The target was the allophanate hydrolase C-terminal domain-containing protein.

Target sequence: MSHDTVLMFVNGQAMSGGPLNDALASARFVGPVRTAPGYRFFSFGDVFPGLAPVRDGGWSVPGEVYEVTYAELRDKLLPREPAELELSVIELEDGRGALSMVCRSYPGSGGQAREITAPGGWREHLGEPAGSR

Starting minibinder sequence: MSTQTYKQLEVIAFAFNQVVRYEDSDSEEAQIVADILIEILEGDESEEEMKEKIQEYIDEFEAEDEDEAAEILKELRKKL

Here is the predicted structure of the unmutated complex.
Amino acid sequence: MSHDTVLMFVNGQAMSGGPLNDALASARFVGPVRTAPGYRFFSFGDVFPGLAPVRDGGWSVPGEVYEVTYAELRDKLLPREPAELELSVIELEDGRGALSMVCRSYPGSGGQAREITAPGGWREHLGEPAGSR
Amino acid sequence: MSTQTYKQLEVIAFAFNQVVRYEDSDSEEAQIVADILIEILEGDESEEEMKEKIQEYIDEFEAEDEDEAAEILKELRKKL
């Protein structure tokens, strides 16, 4: 029941075109995908985002799935992830599980992070605002 | 090809969170534990064989007084 790769969902800095995507240069790109509708999505200073699983009020957050080896995960991706996030299991909209970085604690109303409501997720949140004119 | 169950994914996530969050994650001990975890995860072992192999490493680390490395593997074994 072992495999040499695992699905990794990324929806922030590591996505195609993002500043950490080079960490996935050797990984097989599986494609764009959305989470199941059980997540909310938060921006940390518009530098990186984080998923938060919720029992209600969630949505299907867009991102990308890659097949990564365990060595790539340990050596290339995880060391560059922010301390506010931790590796966890998420559900994709087709029911498959994948690894992803999620908020270590729910941001809540504490003010550390701001909720992202843009339907296109991180790219829309950063790339679509007034600066696209 | 990835076909891991949710339980298997939870074990993988837990294991790598332990190694990455290890205070001396750049230490040789942390890297050795991470290499062992990868070897186990890449193997064709059943869940029971994985537990046995993990226990063997735990015993070796304890015999070498590498208690922190042994504790990481003990936490992994509990998750299985």

Binding was never measured, and every structure and outcome described here was computed by a predictive model.

The first variant combined the binder swaps Q4P, Y6W and R21K, and predicted affinity stayed about the same. Proline gave up the hydrogen bonds from binder Q4 to target T5 and Y70. Tryptophan still lay against target V89, E91 and G97, but without tyrosine's bonds to the backbone. The lysine made no lasting contact, whereas arginine had sat near the like charge of target R104. Losses and gains may have cancelled, and the starting sequence remained the best design so far.

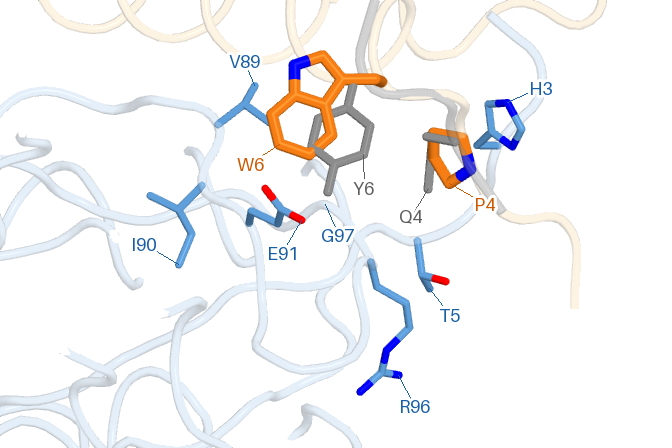
Y6W and Q4P near target H3, T5, V89 and G97, with old side chains gray, new ones orange and target residues blue. In every panel, a dashed line is a polar contact in that particular model; the text counts only contacts that most of the models share.

Next came E10M, I38K and G43N, which the calculation disfavored. On the binder's second helix, I38 had rested against target Y70 and R74. Lysine lost that packing and brought a positive charge close to the arginine, a plausible source of repulsion. The binder also shifted its pose. Methionine kept the contact with target V89, while the new loop asparagine found no stable partner.

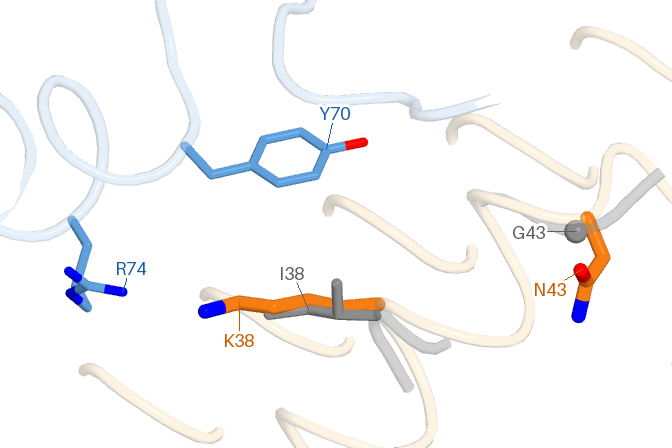
I38K and G43N with target Y70 and R74, the old binder superimposed on the new pose.

With A34Q and L41Q, the modelled interface deteriorated. Both swaps replaced nonpolar side chains on the second helix, and the glutamines formed hydrogen bonds to target R74 and Y70, respectively. However, target R74 lost its salt bridge with binder D35 and its packing with binder I38. The new bonds apparently did not repay those losses, perhaps because polar groups must give up water to form them.

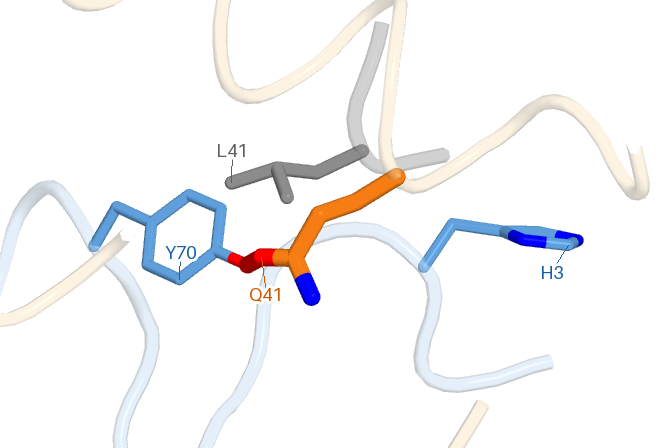
L41Q with target H3 and Y70, the old binder overlaid on the new pose.

The variant carrying Y6D and N17D lowered predicted affinity. Binder Y6 had covered a patch of target strands formed by V89, E91, R96 and G97, but the short aspartate only grazed G97. Binder N17 had hydrogen-bonded to the backbone of target L87. Aspartate, which lacks the amide's donor group, lost that bond and sat near the negative charge of target E86. Either change could have been costly.

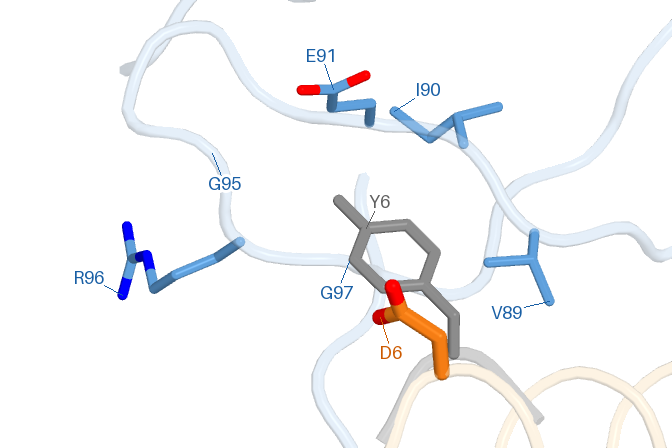
Y6D beside target V89, E91, R96 and G97.

Q4V, A13M and D44H together were strongly disfavored by the calculation. The binder could no longer be placed reliably, so there were no new contacts to interpret. Previously, binder A13 had sat against target L87 and S88, where methionine may have been too bulky. Valine also could not have supplied the side-chain hydrogen bonds of binder Q4. Binder D44 had hardly met the target.

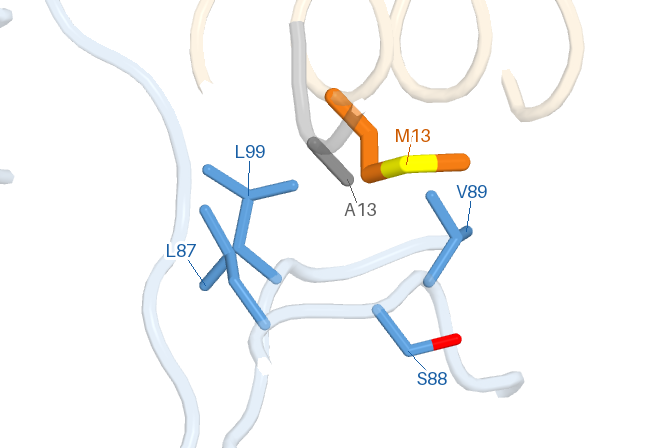
A13M with target L87, S88, V89 and L99.

When T3N and L9W were introduced, predicted affinity fell. On the first helix, binder L9 had nestled among target V89, G97 and L99. Tryptophan left V89 and reached target V6, L7 and A98, and the pose shifted. The binder also lost the hydrogen bonds from its T3 to target H3 and from its Q4 to target T5. The large ring may have displaced the binder's N-terminal loop.

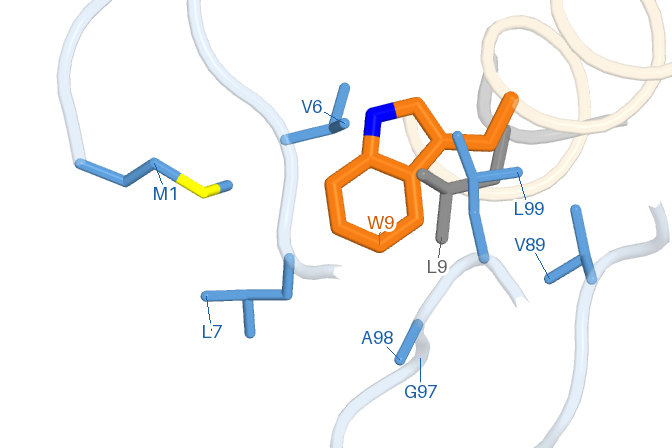
L9W among target V6, L7, V89, G97, A98 and L99.

The following variant paired Y6F with L41F, and the modelled interface improved. Binder F6 covered the same target residues as tyrosine, V89, E91, R96 and G97, suggesting that the ring mattered more than the lost hydrogen bonds. Binder F41 met target Y70 as leucine had, now offering an aromatic surface to an aromatic partner. Elsewhere, binder R21 gained a salt bridge with target E86. Neither swap could be credited alone, and both were carried forward in the new best design so far.

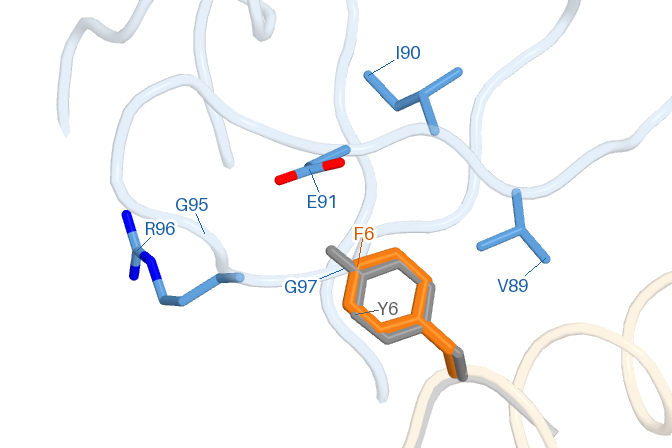
Y6F against target V89, E91, G95, R96 and G97.

Adding Q31Y and I38F to that design made predicted affinity fall sharply. Binder F38 kept contact with target Y70 but not R74, and binder Y31 lost the glutamine's faint contact with that arginine. Binder A34 also parted from it, and the salt bridge to target E86 disappeared. A rigid ring seemed to fit less well than a branched isoleucine beside target Y70 and R74.

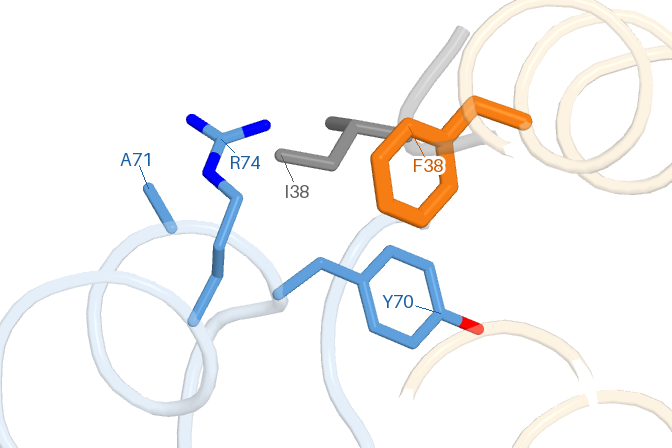
I38F beside target Y70, A71 and R74.

With S2I, Q31P and I38Y, the modelled interface deteriorated markedly. Binder I2 made contact with target T5, L7 and E67, but binder Y38 traded target R74 for D4, and binder E42 came away from target Y70. Proline made no lasting contact and, having no backbone amide hydrogen, may have disturbed the second helix. Once again, a replacement for binder I38 failed to rest against target R74.

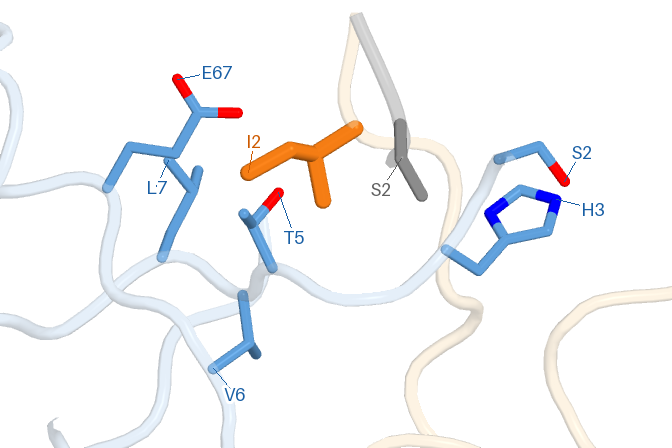
S2I near target T5, V6, L7 and E67.

The calculation then assessed F41L with D67E and disfavored the pair. The restored leucine still touched target Y70, while binder position 67 had no steady partner with either side chain. Binder Q4 lost its hydrogen bond to target Y70, and binder A13 lifted away from target L87 and S88. This pointed toward a benefit from phenylalanine at binder position 41, although an indirect effect of D67E could not be excluded.

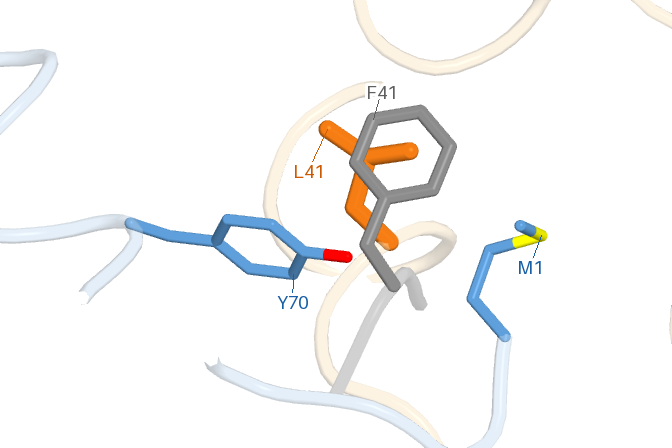
F41L with target M1 and Y70.

A13P, R21W and Q31P brought a large fall in predicted affinity. Binder P13 touched more of the target than alanine had, adding V89 and L99, while binder P31 only brushed target R74. Yet both contacting helices now contained a proline, which probably strained their backbones. Tryptophan also removed the salt bridge from binder R21 to target E86 and offered no stable contact in return.

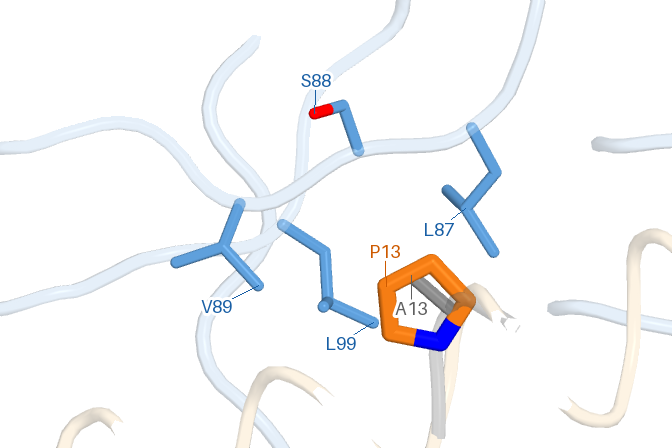
A13P against target L87, S88, V89 and L99.

The variant with Q4A and I38E was heavily disfavored by the calculation. Alanine lost the glutamine's hydrogen bonds to target T5 and Y70, along with its contact with V6. Glutamate held neither target Y70 nor R74, despite the arginine's opposite charge. Binder F41 and E42 also separated from target Y70, suggesting that the cluster around this tyrosine had loosened.

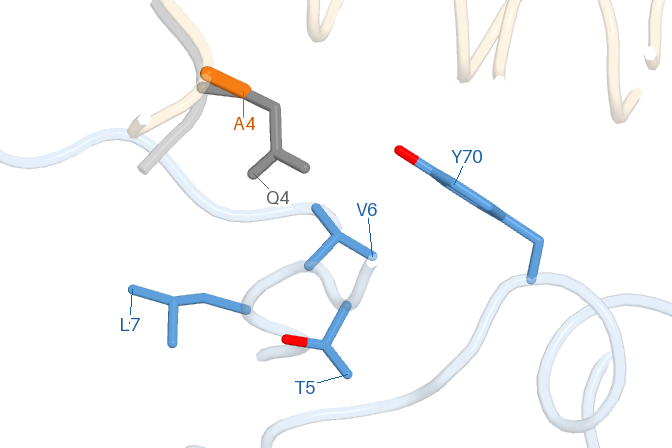
Q4A near target T5, V6, L7 and Y70.

After the swaps M1L, F6Y and F41L, predicted affinity fell. The binder's first residue remained marginal to the interface, while the other two swaps restored starting residues. Binder Y6 regained its hydrogen bonds to the backbone of target G95, R96 and G97, and binder L41 still met target Y70, but the salt bridge to target E86 was lost. This supported the phenylalanine pair without separating their contributions.

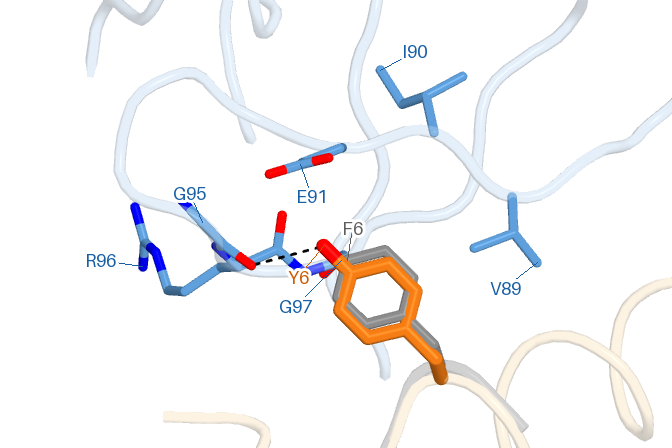
F6Y beside target V89, E91, G95, R96 and G97.

For M1S, G43S and E45D, predicted affinity rose. Binder S1, like the methionine, only skimmed the target near E67. Binder S43 kept just a faint contact with target H3, where glycine had made a backbone hydrogen bond, and binder position 45 had no steady partner before or after. These contacts did not explain the gain. All three swaps joined the phenylalanines in the best design so far.

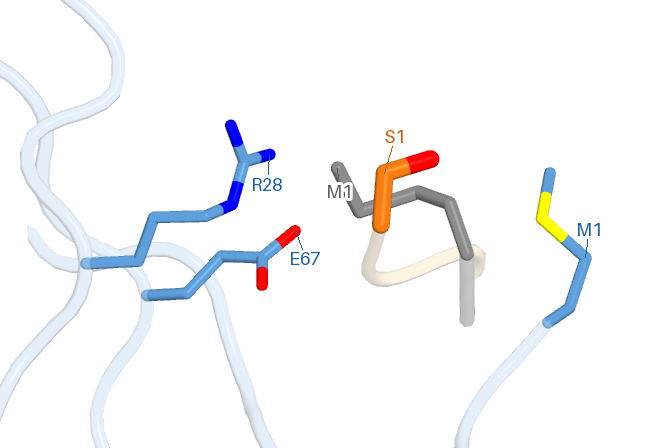
Binder M1S near target M1, R28 and E67.

On that background, L9H, E10Q and E42S made the modelled interface deteriorate severely. Histidine kept leucine's neighbors and added a hydrogen bond to the backbone of target L7, but binder Q4 lost its hold on target T5 and V6. Binder Q10 still touched target V89, whereas S42 exchanged target Y70 for D4. A polar ring in a largely hydrophobic site may have been costly, as may the reduced packing around target Y70.

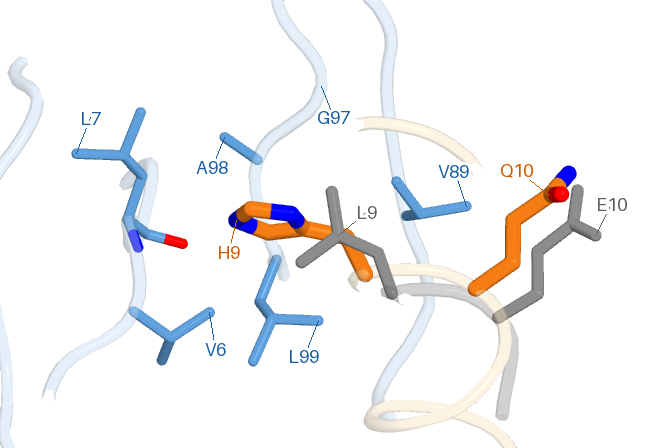
L9H and E10Q among target V6, L7, V89, G97 and L99.

Q4P returned, this time with D24K, and the calculation disfavored the variant. Proline touched target H3 in place of the glutamine's contacts with T5, V6 and Y70. Binder position 24 made no lasting contact either way, so the lost glutamine was the more visible explanation. Still, Q4P had been tolerated alongside Y6W and R21K, so any cost probably depended on the surrounding sequence.

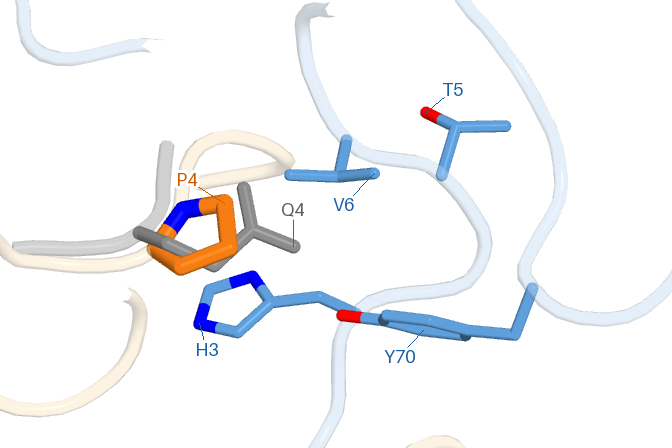
Q4P with target H3, T5, V6 and Y70.

L9Y and I12V together lowered predicted affinity. Tyrosine retained leucine's contacts, reached target V6 and hydrogen-bonded to the backbone of target L7. The smaller binder V12 still touched target Y70. Meanwhile, binder Q4 lost its links to target T5, V6 and Y70. As with tryptophan and histidine, a ring at binder position 9 appeared to gain contacts at the expense of the neighboring loop.

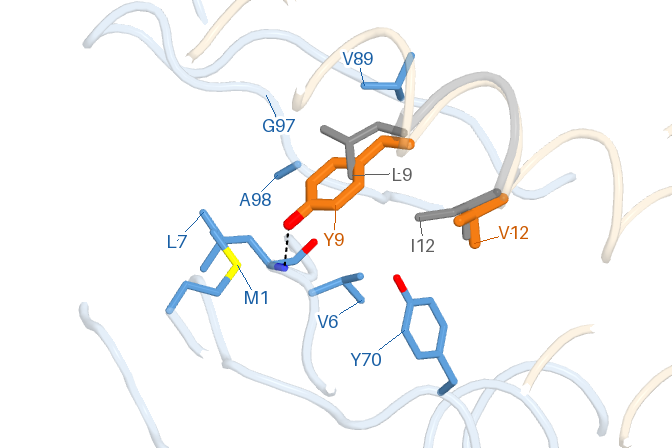
L9Y and I12V near target V6, L7, Y70, V89 and G97.

With T3L and E62S, predicted affinity fell steeply. Binder T3 had no stable partner in the best design so far, and leucine gained one in target R96. Binder position 62 stayed out of the interface. The salt bridge from binder R21 to target E86 disappeared, but the contacts did not account well for so large a drop.

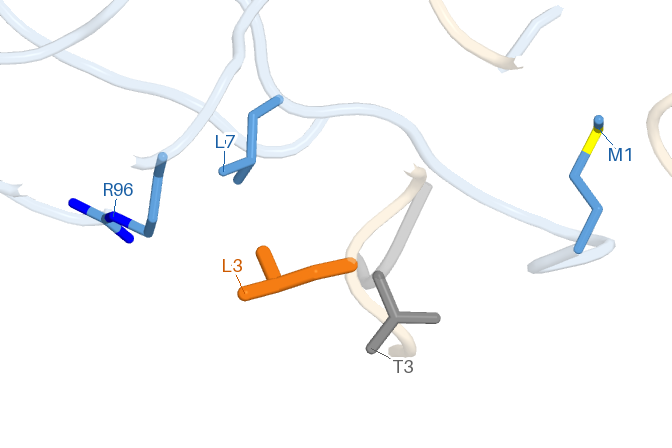
T3L near target M1, L7 and R96.

The best design overall carried M1S, Y6F, L41F, G43S and E45D. The calculation strongly favored it over the start, and its interface was predicted with confidence.

Final sequence: SSTQTFKQLEVIAFAFNQVVRYEDSDSEEAQIVADILIEIFESDDSEEEMKEKIQEYIDEFEAEDEDEAAEILKELRKKL

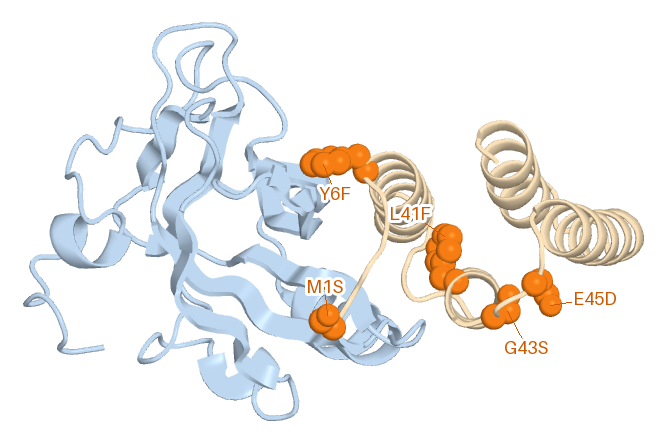
The whole final complex, with the target pale blue, the binder pale orange and side chains that differ from the start as orange spheres.

Against this target, the predictions favored a first helix with a mostly hydrophobic face. Binder F6 covered the target strands around V89 and G97, L9 fitted beside target L99, and a small A13 lay against target L87 and S88. Binder F16 and V20, which were never varied, met target L78. On the second helix, the favored arrangement was a branched aliphatic I38 against target Y70 and R74, an aromatic F41 beside Y70, and a small A34 beside R74.

Polar contacts bordered this packing in the favored design. Binder S2 and Q4 hydrogen-bonded to the target strand around T5, and binder N17 to the backbone of target L87. Binder R21 and D35 formed salt bridges with target E86 and R74, respectively.

The predictions disfavored variants with rings at binder position 9, charged or aromatic residues at 38, aspartates at 6 and 17, methionine at 13, or prolines within the contacting helices. Because the swaps came in groups, each single-position preference remained an inference. Overall, the calculation tended to favor preserving well-fitted nonpolar contacts over adding hydrogen bonds or bulk that disturbed their neighbors.